# Nanobody substitutions against a ribonuclease P protein

A surface rich in lysine and arginine poses an awkward chemical problem: its side chains are charged at the tip, greasy along the stem and flexible throughout. The ribonuclease P protein component from an unclassified Spirochaetota bacterium offered such a surface to a nanobody. All structures and outcomes here are model-based predictions, and none was tested experimentally.

Target sequence: MKRVYSLKGKKSYSKVFVKGRKKKGKGVVVFVLKDNTIEETDNQGNIKKIKVGISISKKIGKANKRNLLKRRVRSICHELLNDMNDGLSVIVKPYPESLYMSYSELKSDIEGLFRYTGVINEKS

Starting nanobody: QVKLQQSGGGLVQPGGSLRLSCAASESVVGDSTSGWYRQAPGNQRELVATIYFVGFTNYADSVKGRFTISRDNAKNTVYLQMNNLEPGDTAVYYCNLRLLFFRGKRVNYWGQGTQVTVSS

This is the structural model for those sequences.
């Protein structure tokens, strides 16, 4: 996932946690905030106006487990990026159940939350 | 258990307007993702409009600019304003209310359906 789409900075994360709305899935919590202030373009003028953050608690496990989980979640969000709606700041926050999920189960959980919350449109 | 009571609909001439309502029996609309579907005879049910949990809306291409979905959380009701109706909009319209419970359990509720007929 391009760095331009990554939610960066403690203030931006705090804004989403405080002002966003949340829903829990099987292994993650998704926080979503409508954010019309996202204004970025690449050199091609084609850019999604979205920010995606990942927040992993130290309580989940040791650093190697947390890093692997973060890498998996980032990969899933990258796969879904083109389907995401503009004007959103999103945080994916795994909790311990996610350690026991396969990649496909974790992707299904995240995608399902995205379709419910409006990060991704429902299938017609 | 949530029950959805639909109202509105009926017979209208081309170019006319109707407003459909879908009232939930419990205070859940603000916590939901809701939508309107329609089904003409011999066809599969198709998605017309969605209002998502976070408040975004989305529409089928055939109704963009003519239909508006909205919700009133205080009245626990979802609406579909249909303007500039065409004969191709003739169908039974169903509201749908989706709730997401603990551990990702998704529950769908459906209204009873309401007939919309646009005279040819």
């Amino acid at each position: 996932m391009k760095r331009v789409y990554s939610l960066k900075g403690k203030k931006s994360y705090s804004k989403v946690f405080v002002k966003g709305r949340k829903k829990k899935g099987k292994g993650v919590v998704v926080f979503v905030l409508k954010d019309n202030t996202i204004e970025e373009t690449d050199n091609q003028g084609n850019i999604k106006k979205i920010k995606v953050g990942i927040s992993i608690s130290k309580k989940i496990g040791k650093a190697n487990k947390r890093n692997l989980l973060k890498r998996r979640v980032r990969s899933i969000c990258h796969e879904l990026l083109n389907d995401m709606n503009d004007g959103l700041s999103v945080i994916v926050k795994p909790y311990p159940e996610s350690l026991y999920m396969s990649y496909s189960e974790l992707k299904s959980d995240i995608e399902g939350l995205f379709r419910y919350t409006g990060v991704i449109n429902e299938k017609s | 258990q949530v029950k959805l009571q639909q109202s509105g609909g009926g017979l209208v001439q081309p170019g006319g307007s109707l407003r459909l309502s879908c009232a939930a029996s419990e205070s859940v609309v603000g916590d939901s993702t809701s939508g309107w579907y329609r089904q003409a005879p011999g066809n599969q049910r198709e998605l017309v409009a969605t209002i998502y949990f976070v408040g975004f809306t989305n529409y089928a291409d055939s109704v963009k600019g003519r239909f508006t979905i909205s919700r009133d959380n205080a009245k626990n009701t979802v609406y579909l304003q249909m303007n500039n109706l065409e004969p191709g909009d003739t169908a039974v319209y169903y509201c749908n209310l989706r709730l997401l419970f603990f551990r990702g359990k998704r529950v769908n509720y459906w209204g009873q359906g309401t007939q919309v007929t646009v005279s040819s």

Numbering runs sequentially along each chain rather than by an antibody scheme. The site included the target's strand from Arg21 to Lys24, a helical stretch around Tyr116 and the tail beyond it. Each variant was built on the baseline, the best design up to that point.

## Variant 1: Tyr52Asp and Phe101Asp

Binder Tyr52, in CDR2, packed against target Thr117, Gly118, Asn121 and Glu122 and hydrogen-bonded to the Glu122 backbone. Phe101, in CDR3, only grazed target Lys24. Checked computationally, the two aspartates looked like a large downgrade. No reliable complex emerged, perhaps because a broad ring had given way to a negative charge near the target's glutamate.

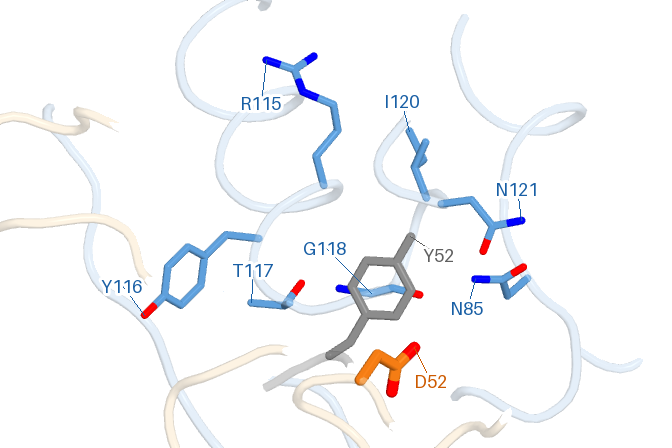
Tyr52Asp near target Thr117, Gly118 and Asn121, with the old side chain gray, the new one orange and target residues blue. These views use one predicted model apiece and draw its polar contacts as dashes; the discussion ignores those that don't recur across predictions.

## Variant 2: Arg103Thr

Binder Arg103, in CDR3, formed a salt bridge with target Glu97. Given threonine there, the variant was expected to fall short of the baseline. Thr103 made no lasting contact, and binder Arg106 lost its hydrogen bond to the target's Gly112 backbone. New packing of binder Phe102 on target Lys24 apparently could not compensate.

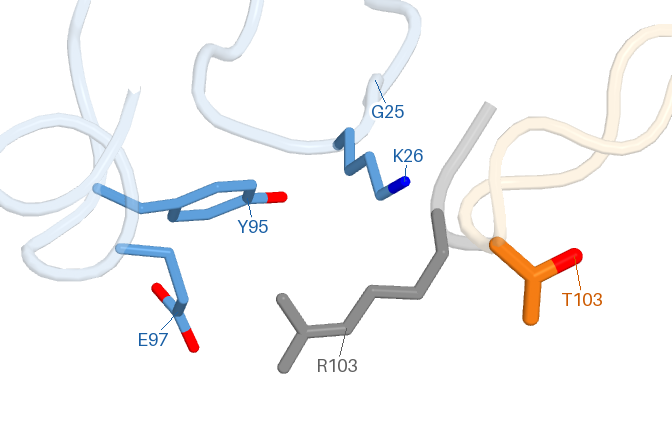
Arg103Thr with target Lys26, Tyr95 and Glu97.

## Variant 3: Phe53Tyr and Phe101Ala

Binder Phe53, in CDR2, packed against target Arg21, Lys22, Lys23, Tyr116 and Thr117, while Phe101 brushed target Lys24. With both substitutions, the target was predicted to be held more weakly. Tyr53 traded packing on Lys22 for a hydrogen bond to its backbone, Ala101 had no stable contact, and binder Leu100 lost a backbone hydrogen bond to target Lys23. Either substitution could have loosened the fit along this strand.

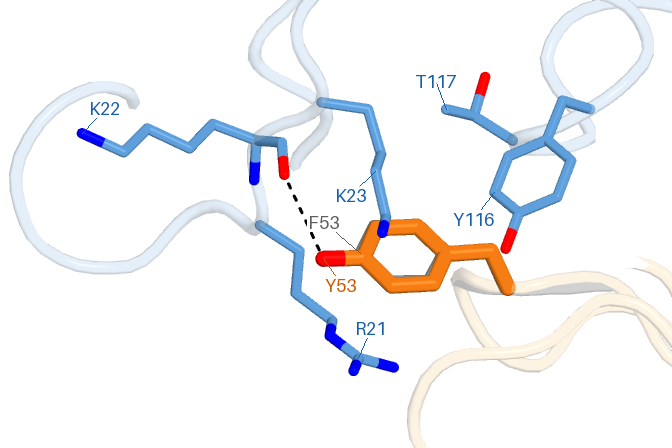
Phe53Tyr with target Arg21, Lys22, Lys23 and Tyr116.

## Variant 4: Phe56Gly

Binder Phe56, in CDR2, rested on target Lys34, Asn85 and Leu88. Glycine appeared to leave predicted binding about unchanged. Gly56 hardly reached Lys34, but binder Val54 now packed there, which may have offset the missing ring. The baseline was retained.

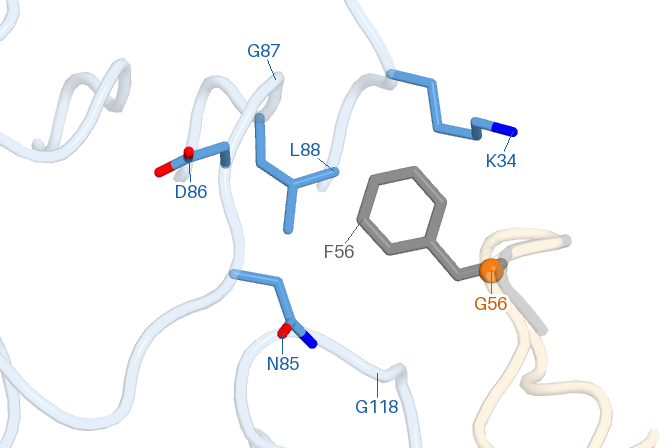
Phe56Gly with target Lys34, Asn85 and Leu88.

## Variant 5: Asn58Lys and Arg103Thr

Binder Asn58, in CDR2, packed on target Asn121, and Arg103 paired with target Glu97. Put simply, this variant was predicted to stick far less tightly. Lys58 hydrogen-bonded to target Asn85, binder Phe56 came off target Lys34 and Leu88, and the salt bridge was gone. Arg103Thr alone had cost less, suggesting that the lysine added to the damage.

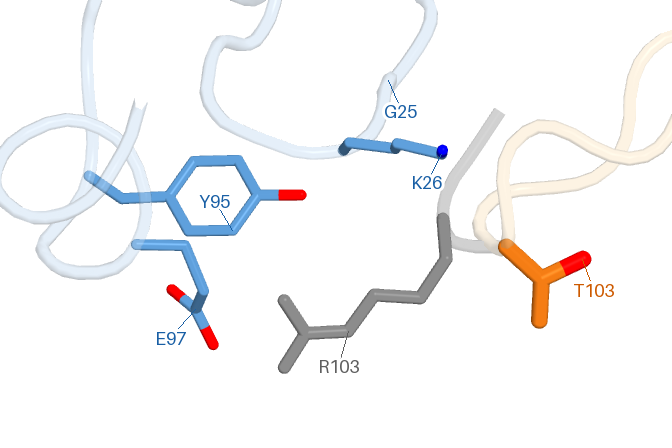
Arg103Thr with target Gly25, Lys26 and Glu97.

## Variant 6: Asp31Ser

Binder Asp31, in CDR1, formed a salt bridge with target Arg21 and a backbone hydrogen bond to target Tyr116. When modelled, serine looked like a downgrade. The backbone bond survived but the salt bridge did not, pointing to the charge as the useful feature.

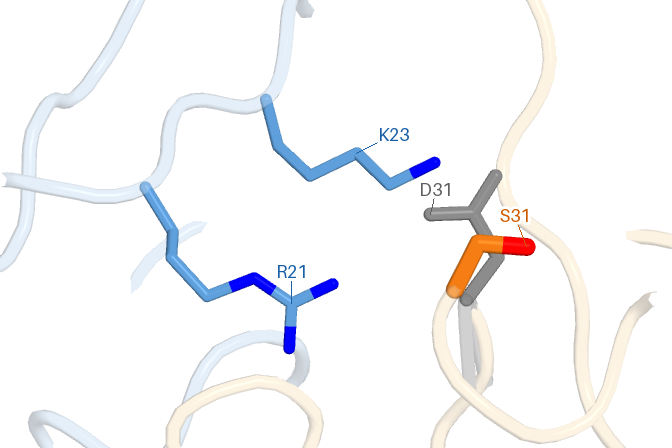
Asp31Ser with target Arg21 and Lys23.

## Variant 7: Arg103Ile

This substitution again replaced the binder's partner for target Glu97. Given isoleucine, the variant was expected to bind less well than the baseline. Ile103 only skimmed target Gly25 and Lys26. Neither a polar nor a greasy short side chain had stood in for arginine, probably because both lacked its reach and charge.

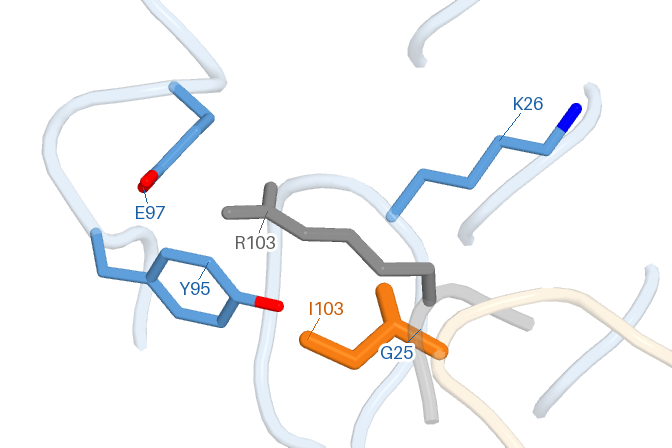
Arg103Ile with target Gly25, Lys26 and Glu97.

## Variant 8: Asn58Thr, Leu99Trp and Leu100Trp

Binder Asn58 lay against target Asn121. In CDR3, Leu99 grazed target Tyr116, while Leu100 both packed on and made backbone hydrogen bonds to target Lys23 and Tyr116. With all three replaced, the predicted hold was far weaker. No dependable binding geometry was found; adjacent tryptophans may have been too bulky, though no substitution was isolated.

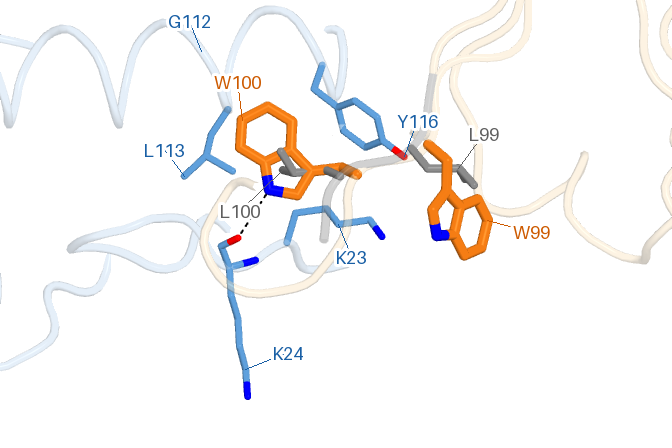
Leu99Trp and Leu100Trp with target Lys23, Leu113 and Tyr116.

## Variant 9: Phe53Tyr, Leu99Asp and Leu100Ile

Binder Phe53 and Leu100 both packed on target Lys23 and Tyr116, with Leu99 at the margin. The substitutions appeared to impair predicted binding severely, and the complex could not be placed with confidence. Tyr53 had still docked in variant 3, so the new charge or altered branching in CDR3 probably contributed.

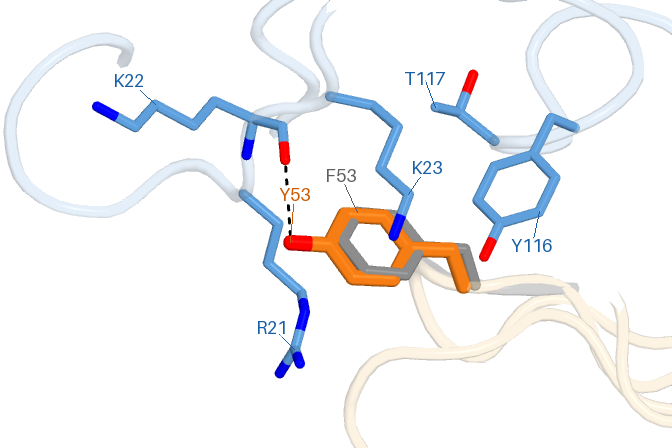
Phe53Tyr with target Arg21, Lys23, Tyr116 and Thr117.

## Variant 10: Val54Ile and Gly104Asp

Binder Val54, in CDR2, packed on target Val32 and Thr117 and shared a backbone hydrogen bond with Thr117. Gly104, in CDR3, lightly touched target Lys24 through Lys26. This pair was predicted to make the binder stick more tightly, and it became the baseline.

Ile54 kept valine's contacts and also reached target Leu88 and Gly118, plausibly filling a hydrophobic patch more fully. Asp104 packed on target Lys26 but sat near the like charge of target Asp109. Their separate contributions were unresolved.

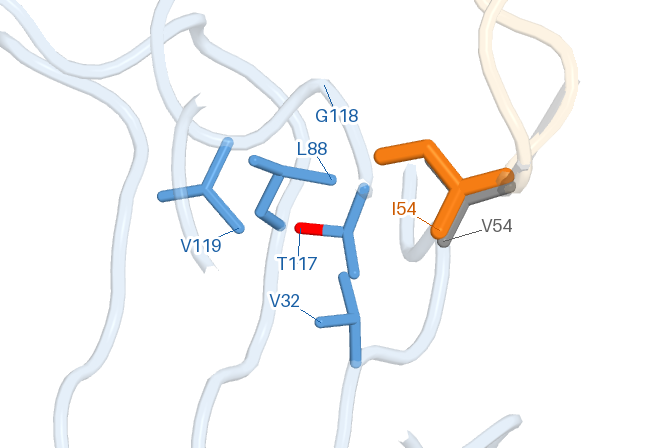
Val54Ile with target Val32, Leu88, Thr117 and Gly118.

## Variant 11: Tyr52Ser, Leu99Ile and Asp104Glu

Binder Tyr52 lay along the target's tail, Leu99 skimmed target Tyr116, and Asp104 rested on target Lys26. In the model, the combination looked like a major downgrade, with no credible docked structure. Losing the ring was a likely cause, since the other two substitutions were conservative.

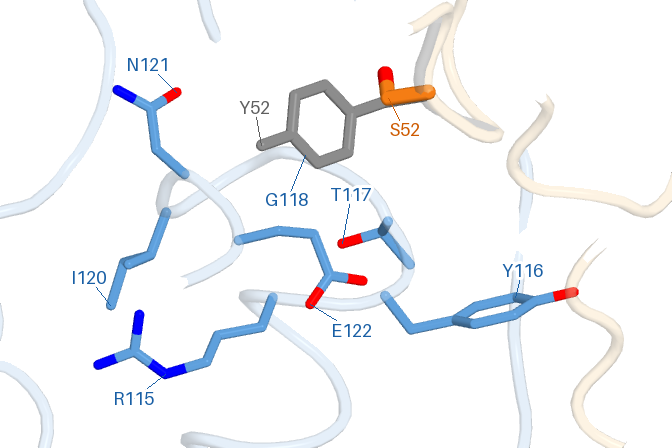
Tyr52Ser with target Gly118, Asn121 and Glu122.

## Variant 12: Tyr52Thr and Ile54Val

Binder Tyr52 and Ile54 both packed on target Thr117 and Gly118. Given the smaller side chains, the variant was expected to fall far below the baseline. It found no reliable pose. Valine had docked in the starting design, so suspicion again fell on removing the tyrosine.

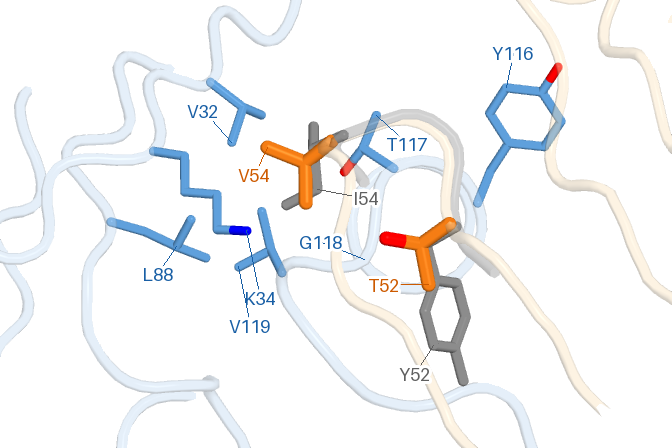
Tyr52Thr and Ile54Val with target Val32, Leu88, Thr117 and Gly118.

## Variant 13: Phe56Leu

Binder Phe56 still covered target Lys34, Asn85 and Leu88. With leucine, the target was predicted to be held more tightly, and the substitution joined the baseline. Leu56 touched the same residues, and binder Phe102 gained packing on target Lys24. The contacts did not clearly explain the gain, though leucine may have fitted more easily than a ring that glycine had already shown to be dispensable.

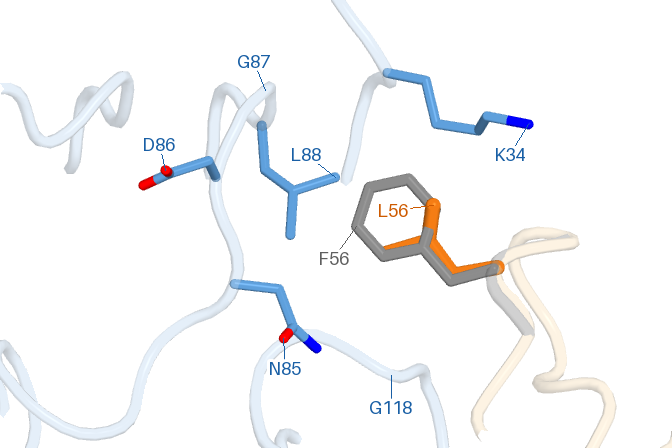
Phe56Leu with target Lys34, Asn85 and Leu88.

## Variant 14: Thr33Val, Asp104Gly and Arg106Glu

Binder Thr33, in CDR1, packed on target Tyr116 and hydrogen-bonded to its backbone. Asp104 touched target Lys26, while Arg106, in CDR3, by now only grazed target Gly112, Leu113 and Tyr116. The trio appeared to improve predicted binding and was carried forward.

Val33 kept the packing without the hydrogen bond, and Gly104 and Glu106 made only faint contacts. Binder Phe53 and Ile54 gained backbone hydrogen bonds to target Tyr116 and Lys34, respectively, although Tyr52 left target Thr117 and Phe102 left target Lys24. CDR2 may have seated better, but no single substitution could be credited.

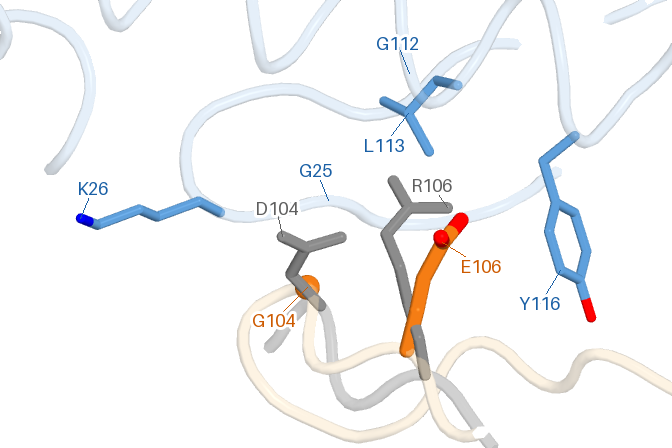
Asp104Gly and Arg106Glu with target Lys26, Gly112, Leu113 and Tyr116.

## Variant 15: Gly30Ser, Ile54Val and Leu99Ser

Binder Gly30, in CDR1, hydrogen-bonded through its backbone to target Arg21. Ile54 engaged target Val32, Lys34 and Thr117, and Leu99 brushed target Tyr116. This variant was predicted to stick much less tightly.

Ser30 kept its bond and Ser99 stayed marginal, but Val54 lacked the bond to Lys34. Binder Asp31 lost its Arg21 salt bridge while gaining a hydrogen bond to Tyr116, and binder Arg98 and Leu100 lost their backbone bonds to Tyr116. The scattered losses suggested that several loops had shifted.

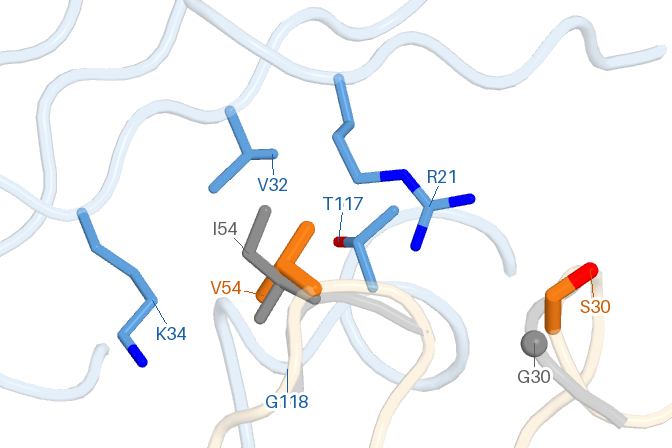
Gly30Ser and Ile54Val with target Arg21, Val32, Lys34 and Thr117.

## Variant 16: Ser32Asn and Leu56Val

Binder Ser32, in CDR1, scarcely met target Tyr116, and Leu56 packed on target Lys34 and Leu88. Computationally, the pair looked like a large downgrade. Asn32 hydrogen-bonded to Tyr116, while Val56 only skimmed target Asn85 and Gly118. Lost packing was an incomplete explanation, because glycine had been tolerated at 56 earlier; valine's branching or the asparagine may also have mattered.

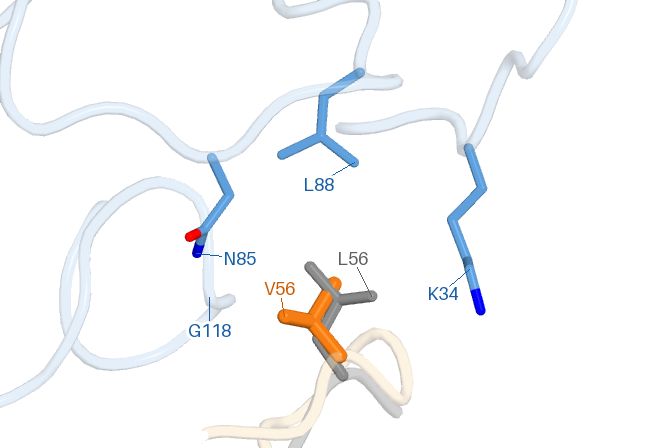
Leu56Val with target Lys34, Asn85, Leu88 and Gly118.

## Variant 17: Phe53Gly and Gly104Ile

Binder Phe53 spanned the target's basic strand and Tyr116 and Thr117, whereas Gly104 lightly touched target Gly25 and Lys26. Given these substitutions, the variant was expected to trail the baseline by a wide margin. No trustworthy complex formed, probably because the bridging ring was gone, although isoleucine could also have strained CDR3.

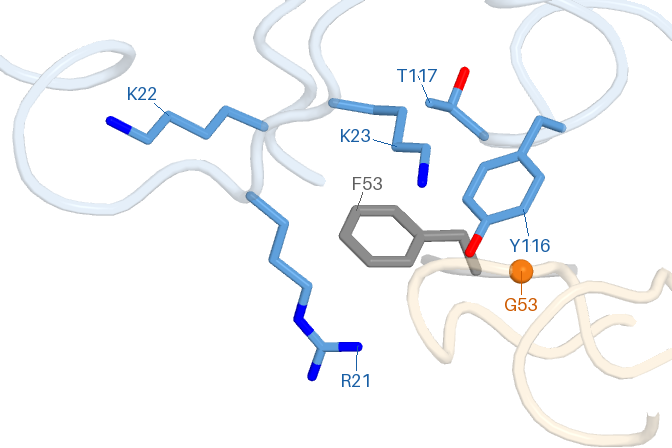
Phe53Gly with target Arg21, Lys22, Lys23, Tyr116 and Thr117.

## The resulting design

Variant 14 was the best overall, carrying Thr33Val, Val54Ile, Phe56Leu and Arg106Glu, with position 104 back at glycine. Its interface was modelled with confidence, and it was predicted to bind far better than the starting nanobody.

Final nanobody: QVKLQQSGGGLVQPGGSLRLSCAASESVVGDSVSGWYRQAPGNQRELVATIYFIGLTNYADSVKGRFTISRDNAKNTVYLQMNNLEPGDTAVYYCNLRLLFFRGKEVNYWGQGTQVTVSS

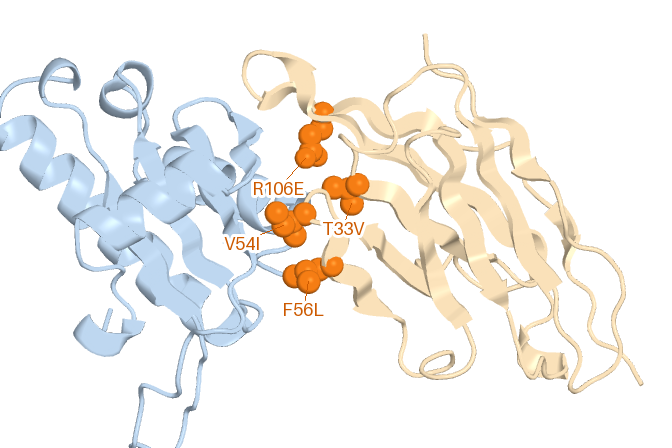
The whole final complex, with the target pale blue, the binder pale orange and side chains that differ from the start as orange spheres.

## What this target wants from a binder

The predictions favored a CDR2 with aromatic rings at binder positions 52 and 53: tyrosine along the target's tail, and phenylalanine between its basic strand and Tyr116. Beside these they favored aliphatic side chains, with Ile54 on target Val32 and Thr117 and Leu56 on target Lys34 and Leu88. Target Tyr116 was the hub, packed by binder Val33, Phe53 and Leu100 and ringed by hydrogen bonds from the binder's backbone.

Charge was favored where it had a specific partner. Binder Asp31 paired with target Arg21, and binder Arg98, never varied, paired with target Glu122. Arg103 outperformed its replacements, although its bridge to target Glu97 was not among the final contacts.

The predictions argued against small residues at 52 or 53, against neutralizing 31 or 103, and against adding aspartates merely because the target is basic. Lysine at 58 and changes at 99 and 100 also fared badly, though they were only ever tried alongside other substitutions.